The problem at this site is one of mixed chemistry. The target offers a greasy patch with a phenylalanine at its center, leucine and methionine around it, and a rim of loops rich in serine, threonine and exposed backbone. A binder has to bury oily side chains in the middle while still satisfying polar groups at the edge. The target is an EthD domain-containing protein from Microbacteriaceae, and the binder is a nanobody, a single antibody domain that reaches out with three loops, CDR1, CDR2 and CDR3.

Everything here, structures and verdicts alike, is a prediction model's opinion of the interface; none of it was measured at the bench.

Target sequence: MSAETPSDTHTKDAKMTDAVTPDLQAESALAIRESLITLVNSVDGRDDEFRTWYWGTHVQEVLALPGFIGARTLRLSEEPGGAAPFRYATIYEVEGSASDARNRMFSSGLSTSDAMDLSAMIVAPFTPSAV

Starting binder: QVQLVESGGSLVQPGGSLRLSCAASGRSILTLTVGWFRQAPGKEREFVAAIFANLGITNYADSAKGRFTLSRDNTKNTVYLQMNSLKPDDTAVYYCAAKRSFYASARASEYDYWGQGTQVTVSS

A model of the two together, with the target as the first chain:
Amino acid sequence: MSAETPSDTHTKDAKMTDAVTPDLQAESALAIRESLITLVNSVDGRDDEFRTWYWGTHVQEVLALPGFIGARTLRLSEEPGGAAPFRYATIYEVEGSASDARNRMFSSGLSTSDAMDLSAMIVAPFTPSAV
Amino acid sequence: QVQLVESGGSLVQPGGSLRLSCAASGRSILTLTVGWFRQAPGKEREFVAAIFANLGITNYADSAKGRFTLSRDNTKNTVYLQMNSLKPDDTAVYYCAAKRSFYASARASEYDYWGQGTQVTVSS
């Protein structure tokens, strides 16, 4: 009775089968997508008004613009006892250039709120990293 | 309360250049979107360009793209419109406008503060 050889573990050097194709290709496509990331804050004392508008209206308006394919909305989990400069973040997945998507967002005349702190904003395009 | 004062309007020849200034007071331009609109005699007020000064994000009307450039100087609380390759069709009163929003909107009705205008005339 011959021992099972290592060749039993794989017989082909074939590029691993297409069995990994659907999920890995989807993840690979997402890995090349740019993101538009926002870091923002509310005016002091107006957080409820801000969140109602920002999550209830604004994010949906942005997602309706051409090239915006998804959003992940985030809120700062805990304030560590000092002022946090940005309590809200949104990661938008976009098709094509995130710089162009930012320009479309800022030229579209979407709804606004006086509860948003315009002096504390970052809205920046990001390219996937090769790590 | 925001006050806006335009300057730099002048008579120039076709093909010439001109820089308009919009000096703001009462609020930092970093919290404003500043827009330029123009109105020729007998016509509706028309969007030219807008900038959200904090991030430098701009929106240009098609008639302005490639010829006009927005910039700002935060230490002077001032937005500039550099106009190159001017044509007779650019003749108008140019108005600076501002709003407390980060959108660089083309709709005049969204702007809360307006300057009194500066005349630009492009003619031989």
């Amino acid at each position: 009775m011959s021992a099972e050889t290592p060749s039993d573990t794989h017989t082909k050097d074939a590029k691993m089968t297409d069995a990994v194709t659907p999920d890995l290709q989807a993840e690979s496509a997402l890995a090349i997508r740019e993101s538009l990331i926002t870091l923002v804050n509310s005016v002091d004392g107006r957080d409820d008004e801000f969140r109602t508008w920002y999550w209830g209206t604004h994010v949906q308006e942005v997602l309706a613009l051409p090239g915006f394919i998804g959003a992940r909305t985030l809120r700062l989990s805990e304030e560590p006892g000092g002022a946090a400069p940005f309590r809200y973040a949104t990661i938008y997945e976009v098709e094509g250039s995130a710089s162009d998507a930012r320009n479309r967002m800022f030229s579209s005349g979407l709804s606004t709120s006086d509860a948003m702190d315009l002096s504390a904003m970052i809205v920046a395009p990001f390219t996937p990293s090769a790590v | 309360q925001v006050q806006l004062v335009e300057s730099g309007g002048s008579l120039v020849q076709p093909g010439g250049s001109l820089r308009l200034s919009c000096a703001a007071s009462g609020r930092s331009i970093l919290t404003l979107t500043v827009g330029w609109f123009r109105q020729a005699p007998g016509k509706e007020r028309e969007f030219v360009a807008a900038i959200f000064a904090n991030l430098g994000i701009t929106n240009y009307a098609d008639s302005a793209k490639g010829r006009f450039t927005l910039s700002r100087d935060n230490t002077k609380n001032t937005v500039y419109l550099q106009m190159n390759s001017l044509k007779p069709d650019d003749t108008a009163v140019y108005y600076c406008a501002a709003k407390r929003s980060f959108y660089a909107s083309a709709r005049a009705s969204e702007y809360d503060y307006w300057g009194q205008g500066t005349q630009v005339t492009v003619s031989s």

Residues are numbered straight along each chain, not by an antibody scheme. On the target, Phe106 sits on a helix with His58, Arg102 and Met105 also in helices nearby; Met121 and Val123 lie on a strand, and the loops contribute Leu110 to Asp114 and Leu118 to Ala120. In the starting binder, Phe52, Leu55 and Ile57 of CDR2 and Phe102 and Tyr103 of CDR3 cover the greasy center, while Asn54 uses its side chain to hydrogen-bond the backbone of target Leu118. This is our first best design so far, and each change is made on whichever design holds that place.

## Design 1: Y103F

We begin in CDR3. Binder Tyr103 lies against target Phe106, Gly109, Leu110 and Thr112, and the change removes only its hydroxyl. Affinity of the binder for the target following Y103F, with the best design so far as reference, is predicted to decrease. The model no longer settles on a placement for the new ring. The aromatic face is still there, so the missing polar group may be what matters, though no hydrogen bond was seen from it here. Tyr103 stays.

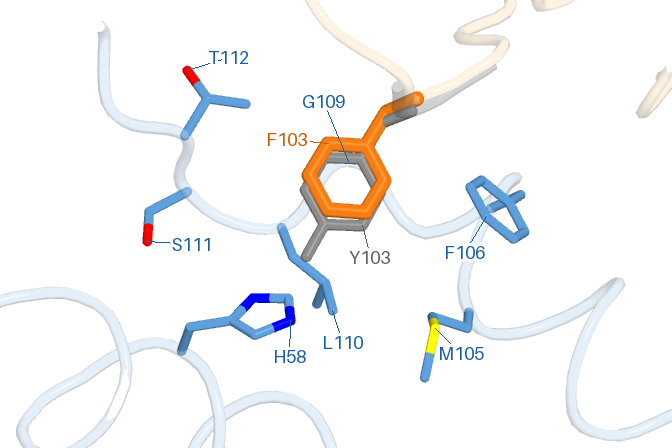
Y103F beside target Phe106, Leu110 and Thr112, with the old side chain in gray, the new one in orange and the target's residues in blue. Each close-up shows one of several predicted models, with close polar atoms joined by dashes; a bond that most other predictions lack is treated as absent in the text.

## Design 2: S101V

Two positions back, binder Ser101 makes only slight contact with target Thr112 and Leu118. The change swaps a small polar side chain for a bulkier, greasy one. With S101V installed, the binder is expected to prove inferior to the best design so far. Valine finds no dependable position. Perhaps there is little room for extra oily bulk beside Thr112. Ser101 stays.

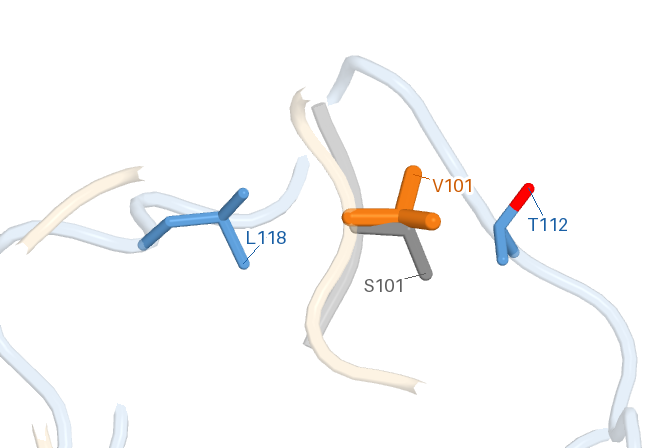
S101V near target Thr112 and Leu118.

## Design 3: I57F/R107G

Now a pair. In CDR2, binder Ile57 rests on target Arg102 and Phe106. In CDR3, Arg107 has no steady contact with the target, and glycine removes its side chain altogether. In the event of I57F/R107G, affinity for the target will probably stay about where it is. Phe57 keeps its hold on Phe106 and trades Arg102 for Asn103, while position 107 remains out of contact. One greasy side chain replacing another could explain the flat result, but the pair is not separated. Neither change is carried forward.

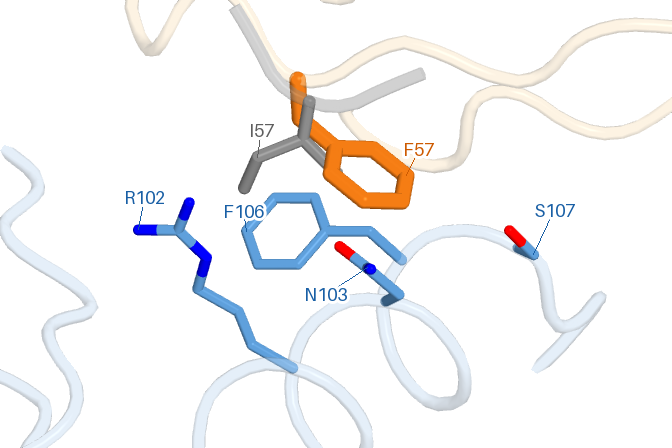
I57F near target Arg102, Asn103 and Phe106.

## Design 4: F102P

Binder Phe102, in CDR3, spreads over target Phe106, Met116, Leu118 and Met121. The change gives up that large aromatic ring for a compact proline. F102P was evaluated for its effect on binding to the target, and the predicted call is strongly favorable. Pro102 touches only Phe106 and Leu118, and Thr31 in CDR1 now reaches Leu118. Fewer contacts with a much better verdict means the contact list doesn't explain this one. Proline's ring does restrict the backbone, so a steadier loop is a possible reason. F102P goes into the best design so far.

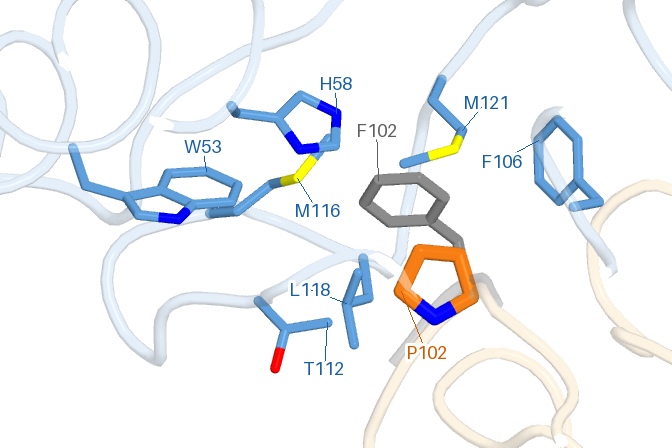
F102P near target Phe106, Met116, Leu118 and Met121.

## Design 5: P102V

Same position, with proline now the residue being replaced. Pro102 sits on target Phe106 and Leu118, and valine is also compact and nonpolar. If P102V were made, binding of this binder to the target would probably be badly compromised. The valine has no settled pose. Since size and greasiness are similar, the inference is that proline's ring itself counts. Pro102 stays.

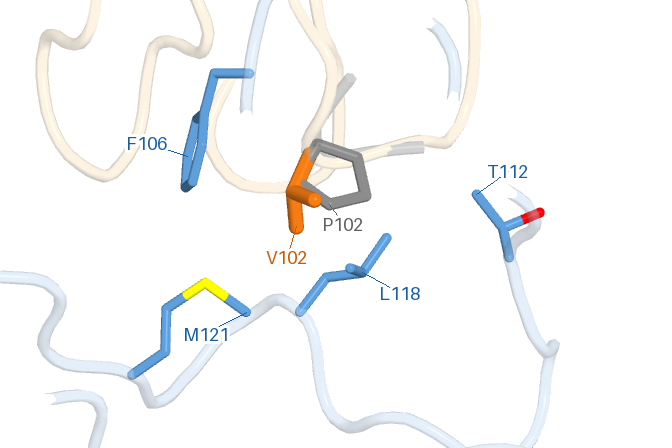
P102V near target Phe106 and Leu118.

## Design 6: Y103E

Back to Tyr103, whose surroundings have shifted in the new best design. It now hydrogen-bonds target His58 and packs against His58, Met105, Phe106 and Leu110. The change puts a negative charge there. Tried Y103E; binding to the target drops a long way, per model. Glutamate is not placed with any confidence. A charged, non-aromatic side chain is probably a poor partner for Met105, Phe106 and Leu110. Tyr103 stays.

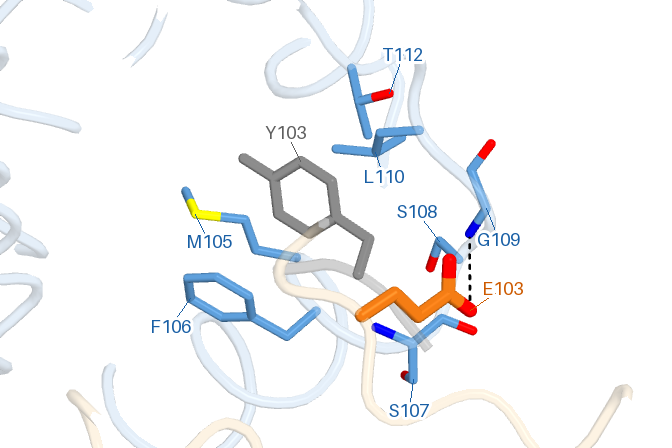
Y103E near target Met105, Phe106 and Leu110.

## Design 7: F52K/N59Q

Two changes in CDR2. Binder Phe52 packs on target Phe106 and Met121, and Asn59 sits against Ser107. Lysine brings charge to the first position; glutamine merely lengthens the second. Affinity of the binder for the target following F52K/N59Q, measured against the best design so far, is predicted to decrease sharply. Neither new side chain has a reliable position. A lysine facing Phe106 and Met121 is the likelier culprit on chemical grounds, but the pair cannot prove it. Both original residues stay.

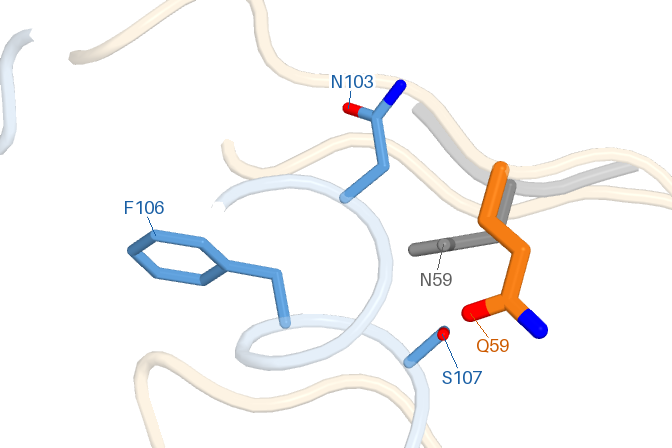
N59Q near target Asn103, Phe106 and Ser107.

## Design 8: Y103L

Tyr103 again, with its hydrogen bond to target His58 and its packing on His58, Met105, Phe106 and Leu110. Leucine keeps the grease but loses both ring and hydroxyl. With Y103L installed, the binder is predicted to prove far inferior. Leu103 does land, on Phe106, Gly109 and Thr112. Elsewhere, though, Asn59 leaves Ser107, Ser101 leaves Thr112, and the salt bridge between binder Arg100 and target Asp114 disappears. Greasiness alone seems not to replace what tyrosine supplies. Tyr103 stays.

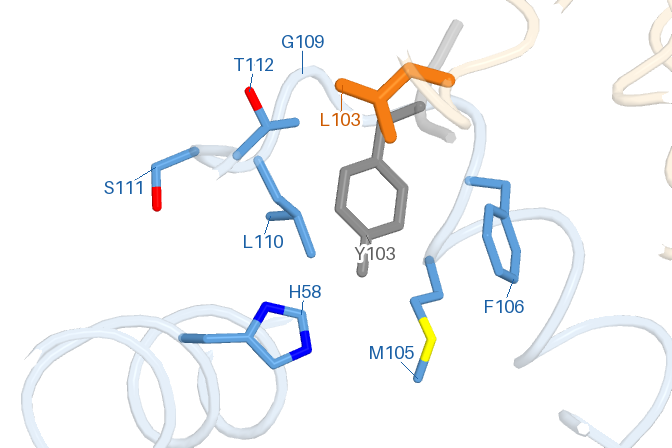
Y103L near target His58, Phe106, Gly109 and Thr112.

## Design 9: N59L/R100S

Another pair, this time at the rim. Binder Asn59 packs on target Ser107, and Arg100 forms that salt bridge with Asp114. In the event of N59L/R100S, affinity for the target will probably decrease. Leu59 only grazes Ser107, and Ser100 has a faint contact with Leu118. Serine carries no charge to pair with Asp114, which may contribute, but the two changes share the result. Neither is kept.

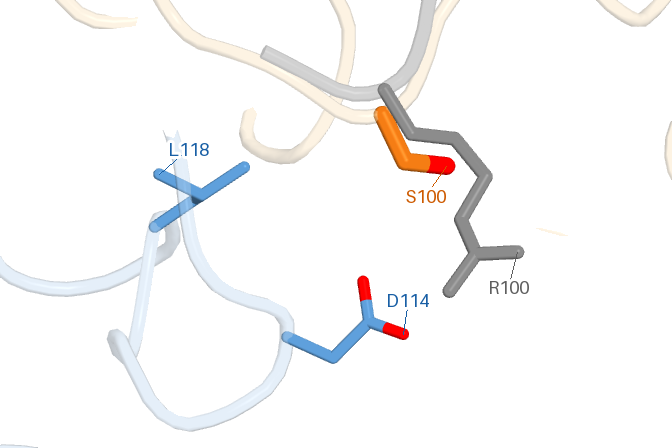
R100S near target Asp114 and Leu118.

## Design 10: S101Y

Binder Ser101 now packs on target Thr112. The change replaces it with a large aromatic residue. S101Y was evaluated for its effect on binding to the target, and the predicted call is heavily unfavorable. The tyrosine never finds a firm place. As with valine, added bulk is the plausible problem. Ser101 stays.

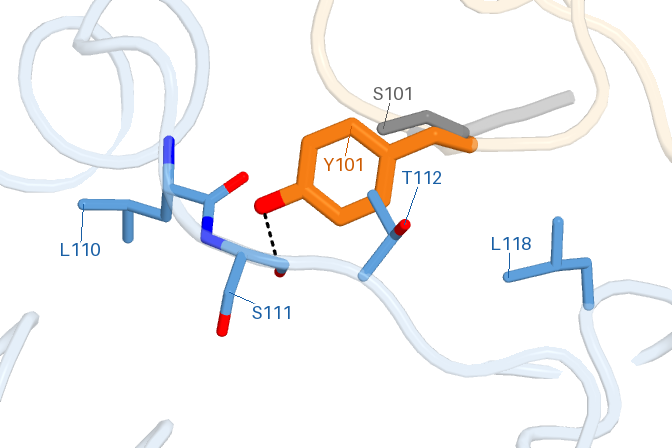
S101Y near target Leu110, Ser111, Thr112 and Leu118.

## Design 11: F52L/S101D

Binder Phe52 still covers target Phe106 and Met121, and Ser101 still touches Thr112. One change trims an aromatic ring to leucine; the other adds a negative charge. If F52L/S101D were made, binding of this binder to the target would probably be severely compromised. Leu52 keeps Phe106 but loses Met121, and Asp101 still reaches Thr112. Asn54 moves its hydrogen bond from the backbone of Leu118 to that of Met121, and also packs on Ser119 and Met121. Thr31 and Asn59 lose their contacts. A smaller side chain at 52 may let CDR2 shift, but the blame stays shared. Phe52 and Ser101 remain.

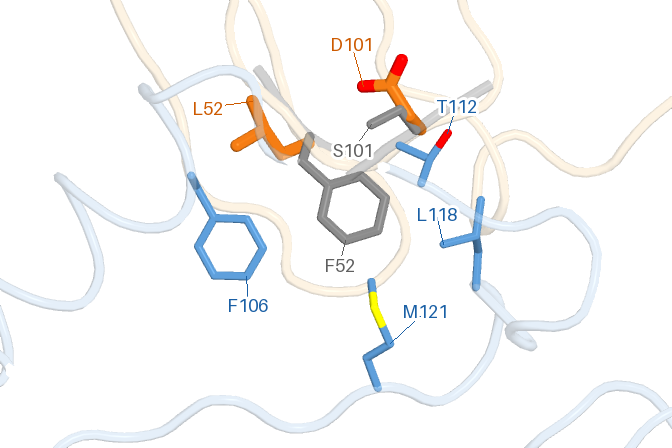
F52L/S101D near target Phe106, Thr112, Leu118 and Met121.

## Design 12: F52I

Here position 52 is changed by itself. Phe52 bridges target Phe106 and Met121, and isoleucine is greasy but smaller and not aromatic. Tried F52I; binding to the target falls steeply, per model. Ile52 holds Phe106 and lets go of Met121. Asn54 again hydrogen-bonds the backbone of Met121, Tyr103 gives up its bond to His58 and gains Gly109, and Thr31 and Asn59 lose their contacts. The likely reason is that isoleucine is too small to span both partners. Phe52 stays.

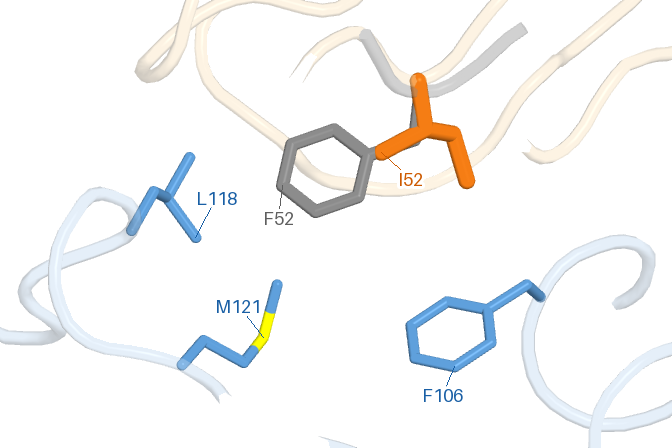
F52I near target Phe106, Leu118 and Met121.

## Design 13: P102I

Binder Pro102, on target Phe106 and Leu118, gives way to a larger nonpolar side chain. Affinity of the binder for the target following P102I, relative to the best design so far, is predicted to decrease greatly. Isoleucine, like valine, has no convincing pose. Once more a greasy side chain without proline's ring seems not to do the job. Pro102 stays.

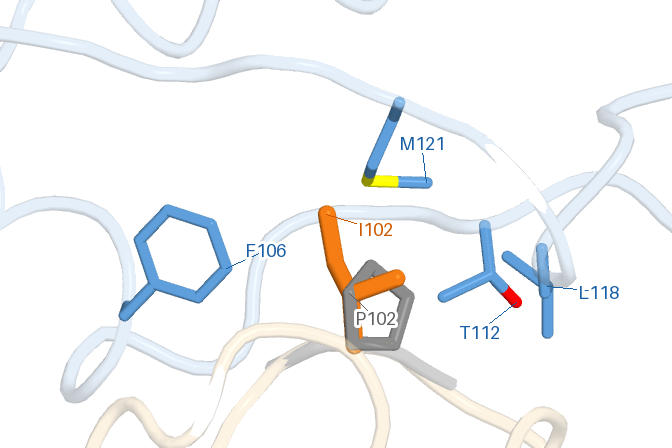
P102I near target Phe106, Leu118 and Met121.

## Design 14: L55F/R100N

Binder Leu55, in CDR2, packs on target Phe106, Met121 and Val123, while Arg100 pairs with Asp114. The changes enlarge the first and remove the charge of the second. With L55F/R100N installed, the binder is expected to prove much inferior. Neither new residue is confidently placed. An oversized ring at 55 and a lost salt bridge are both reasonable suspects, and nothing here separates them. Both original residues stay.

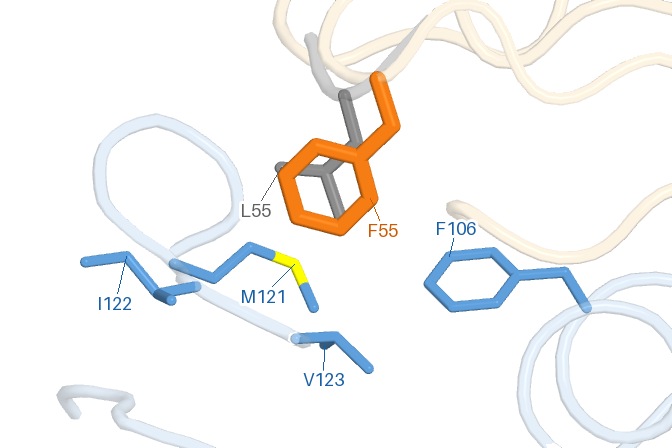
L55F near target Phe106, Met121 and Val123.

## Design 15: L30I/A104P

Binder Leu30, in CDR1, just grazes target Leu118. Ala104, in CDR3, shares a backbone-to-backbone hydrogen bond with Phe106. One change reshapes a greasy side chain; the other puts a second proline in CDR3. In the event of L30I/A104P, affinity for the target will probably increase. Ile30 now packs on Ser119, Phe52 adds Leu118, and the Tyr103 side chain hydrogen-bonds the backbone of Ser111. The cost is real: position 104 barely contacts Phe106, Thr31 and Asn59 lose contacts, and the Arg100 salt bridge goes. Contacts are both won and lost, so they don't settle why the balance improves, or which change deserves credit. Both are carried forward together.

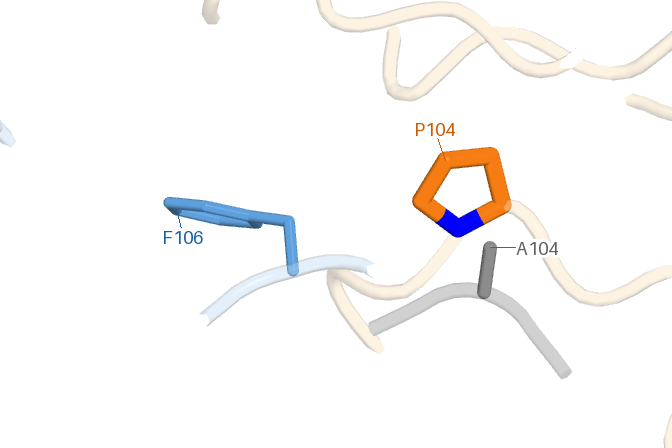
A104P beside target Phe106.

## Design 16: Y103V

In this new best design, binder Tyr103 packs on target Phe106, Leu110 and Thr112 and hydrogen-bonds the backbone of Ser111. Valine is small and has no polar group. Y103V was evaluated for its effect on binding to the target, and the predicted call is very unfavorable. Val103 only brushes Phe106 and Thr112, and Ser101 loses Thr112 too. The side chain is probably too short to cover this surface, and it cannot replace the hydrogen bond. Tyr103 stays.

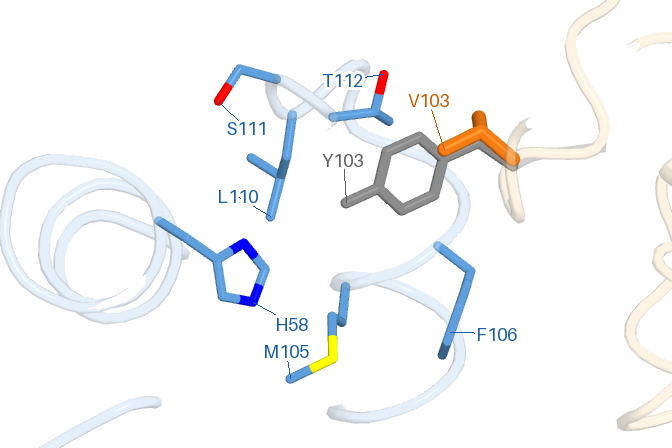
Y103V near target Phe106, Leu110, Ser111 and Thr112.

## Design 17: P102A

Binder Pro102 packs on target Phe106 and Leu118, and alanine pares it down to a single methyl group. If P102A were made, binding of this binder to the target would probably be compromised. Ala102 keeps Phe106 but loses Leu118. Ser101 drops Thr112, and Tyr103 drops its bond to the Ser111 backbone. Less side chain and no ring both fit the decline. Pro102 stays.

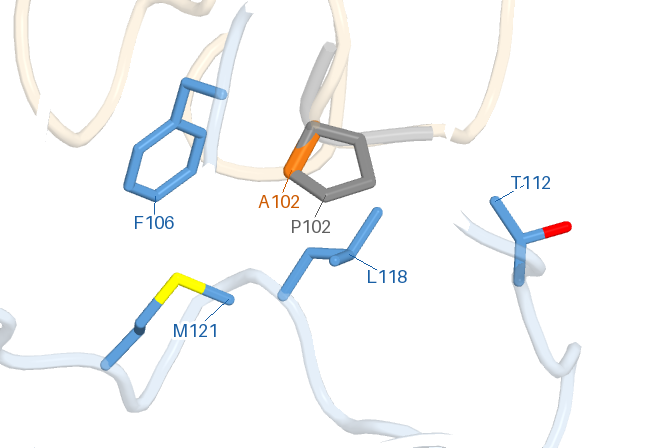
P102A near target Phe106 and Leu118.

## Design 18: L55I

Binder Leu55 lies on target Phe106, Met121 and Val123. Isoleucine has the same size and greasiness in a different shape. Tried L55I; binding to the target holds about steady, per model. Ile55 keeps all three partners, which fits the flat verdict, even though Ser101 loses Thr112 and Pro102 loses Phe106. The change is not carried forward.

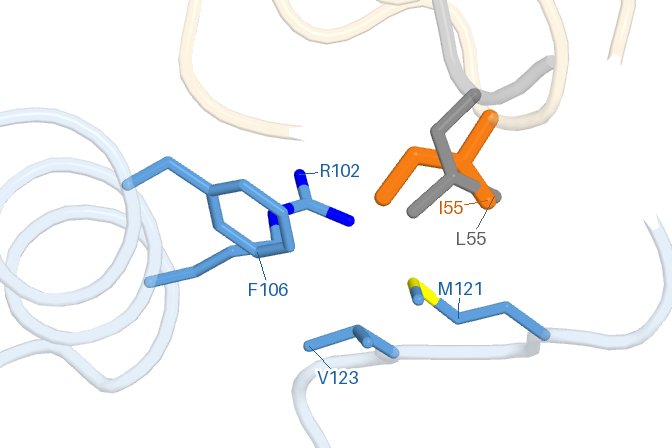
L55I near target Phe106, Met121 and Val123.

## Where we end up

The overall best is the design that carries L30I, F102P and A104P. It is predicted to be far better than the starting binder, though the model is only moderately confident in its interface.

Final binder: QVQLVESGGSLVQPGGSLRLSCAASGRSIITLTVGWFRQAPGKEREFVAAIFANLGITNYADSAKGRFTLSRDNTKNTVYLQMNSLKPDDTAVYYCAAKRSPYPSARASEYDYWGQGTQVTVSS

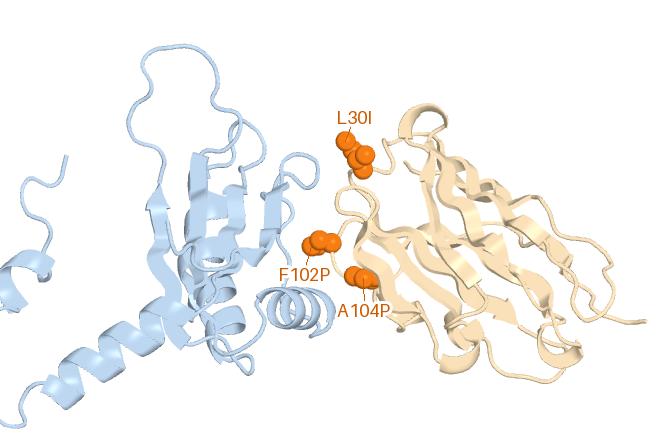
The whole complex, with the target in pale blue, the binder in pale orange and the side chains that differ from the start as orange spheres.

## What this target wants from a binder

The predictions favor a greasy core built around target Phe106. At binder position 52 they favor phenylalanine, which also reaches Met121: isoleucine alone falls far behind, and leucine and lysine do so in pairs. Position 55 wants a medium nonpolar side chain, leucine or isoleucine; phenylalanine fares badly there, but only alongside a change at 100. Position 57 seems to accept isoleucine or phenylalanine, again judged from a pair.

CDR3 is less forgiving. Position 103 wants tyrosine, with its ring and its hydroxyl together, since phenylalanine, leucine, valine and glutamate all lose ground. Position 102 favors proline over phenylalanine, valine, isoleucine and alanine, so added grease is no substitute there. Position 101 is best left as a small serine beside Thr112. Valine and tyrosine each hurt, and aspartate was seen only in a losing pair.

At the polar rim, the Asn54 side chain hydrogen-bonds the backbone of Leu118 and Ser119 in the final model. It was never changed, so keeping it is sensible rather than proven. Isoleucine at 30 and proline at 104 help as a pair, with the credit undivided. Arg100 and Asn59 are the open question: changes there accompany losses, yet the best design does without their contacts.

What the predictions advise against is charge or lost aromatic surface facing Phe106, and bulk beside Thr112.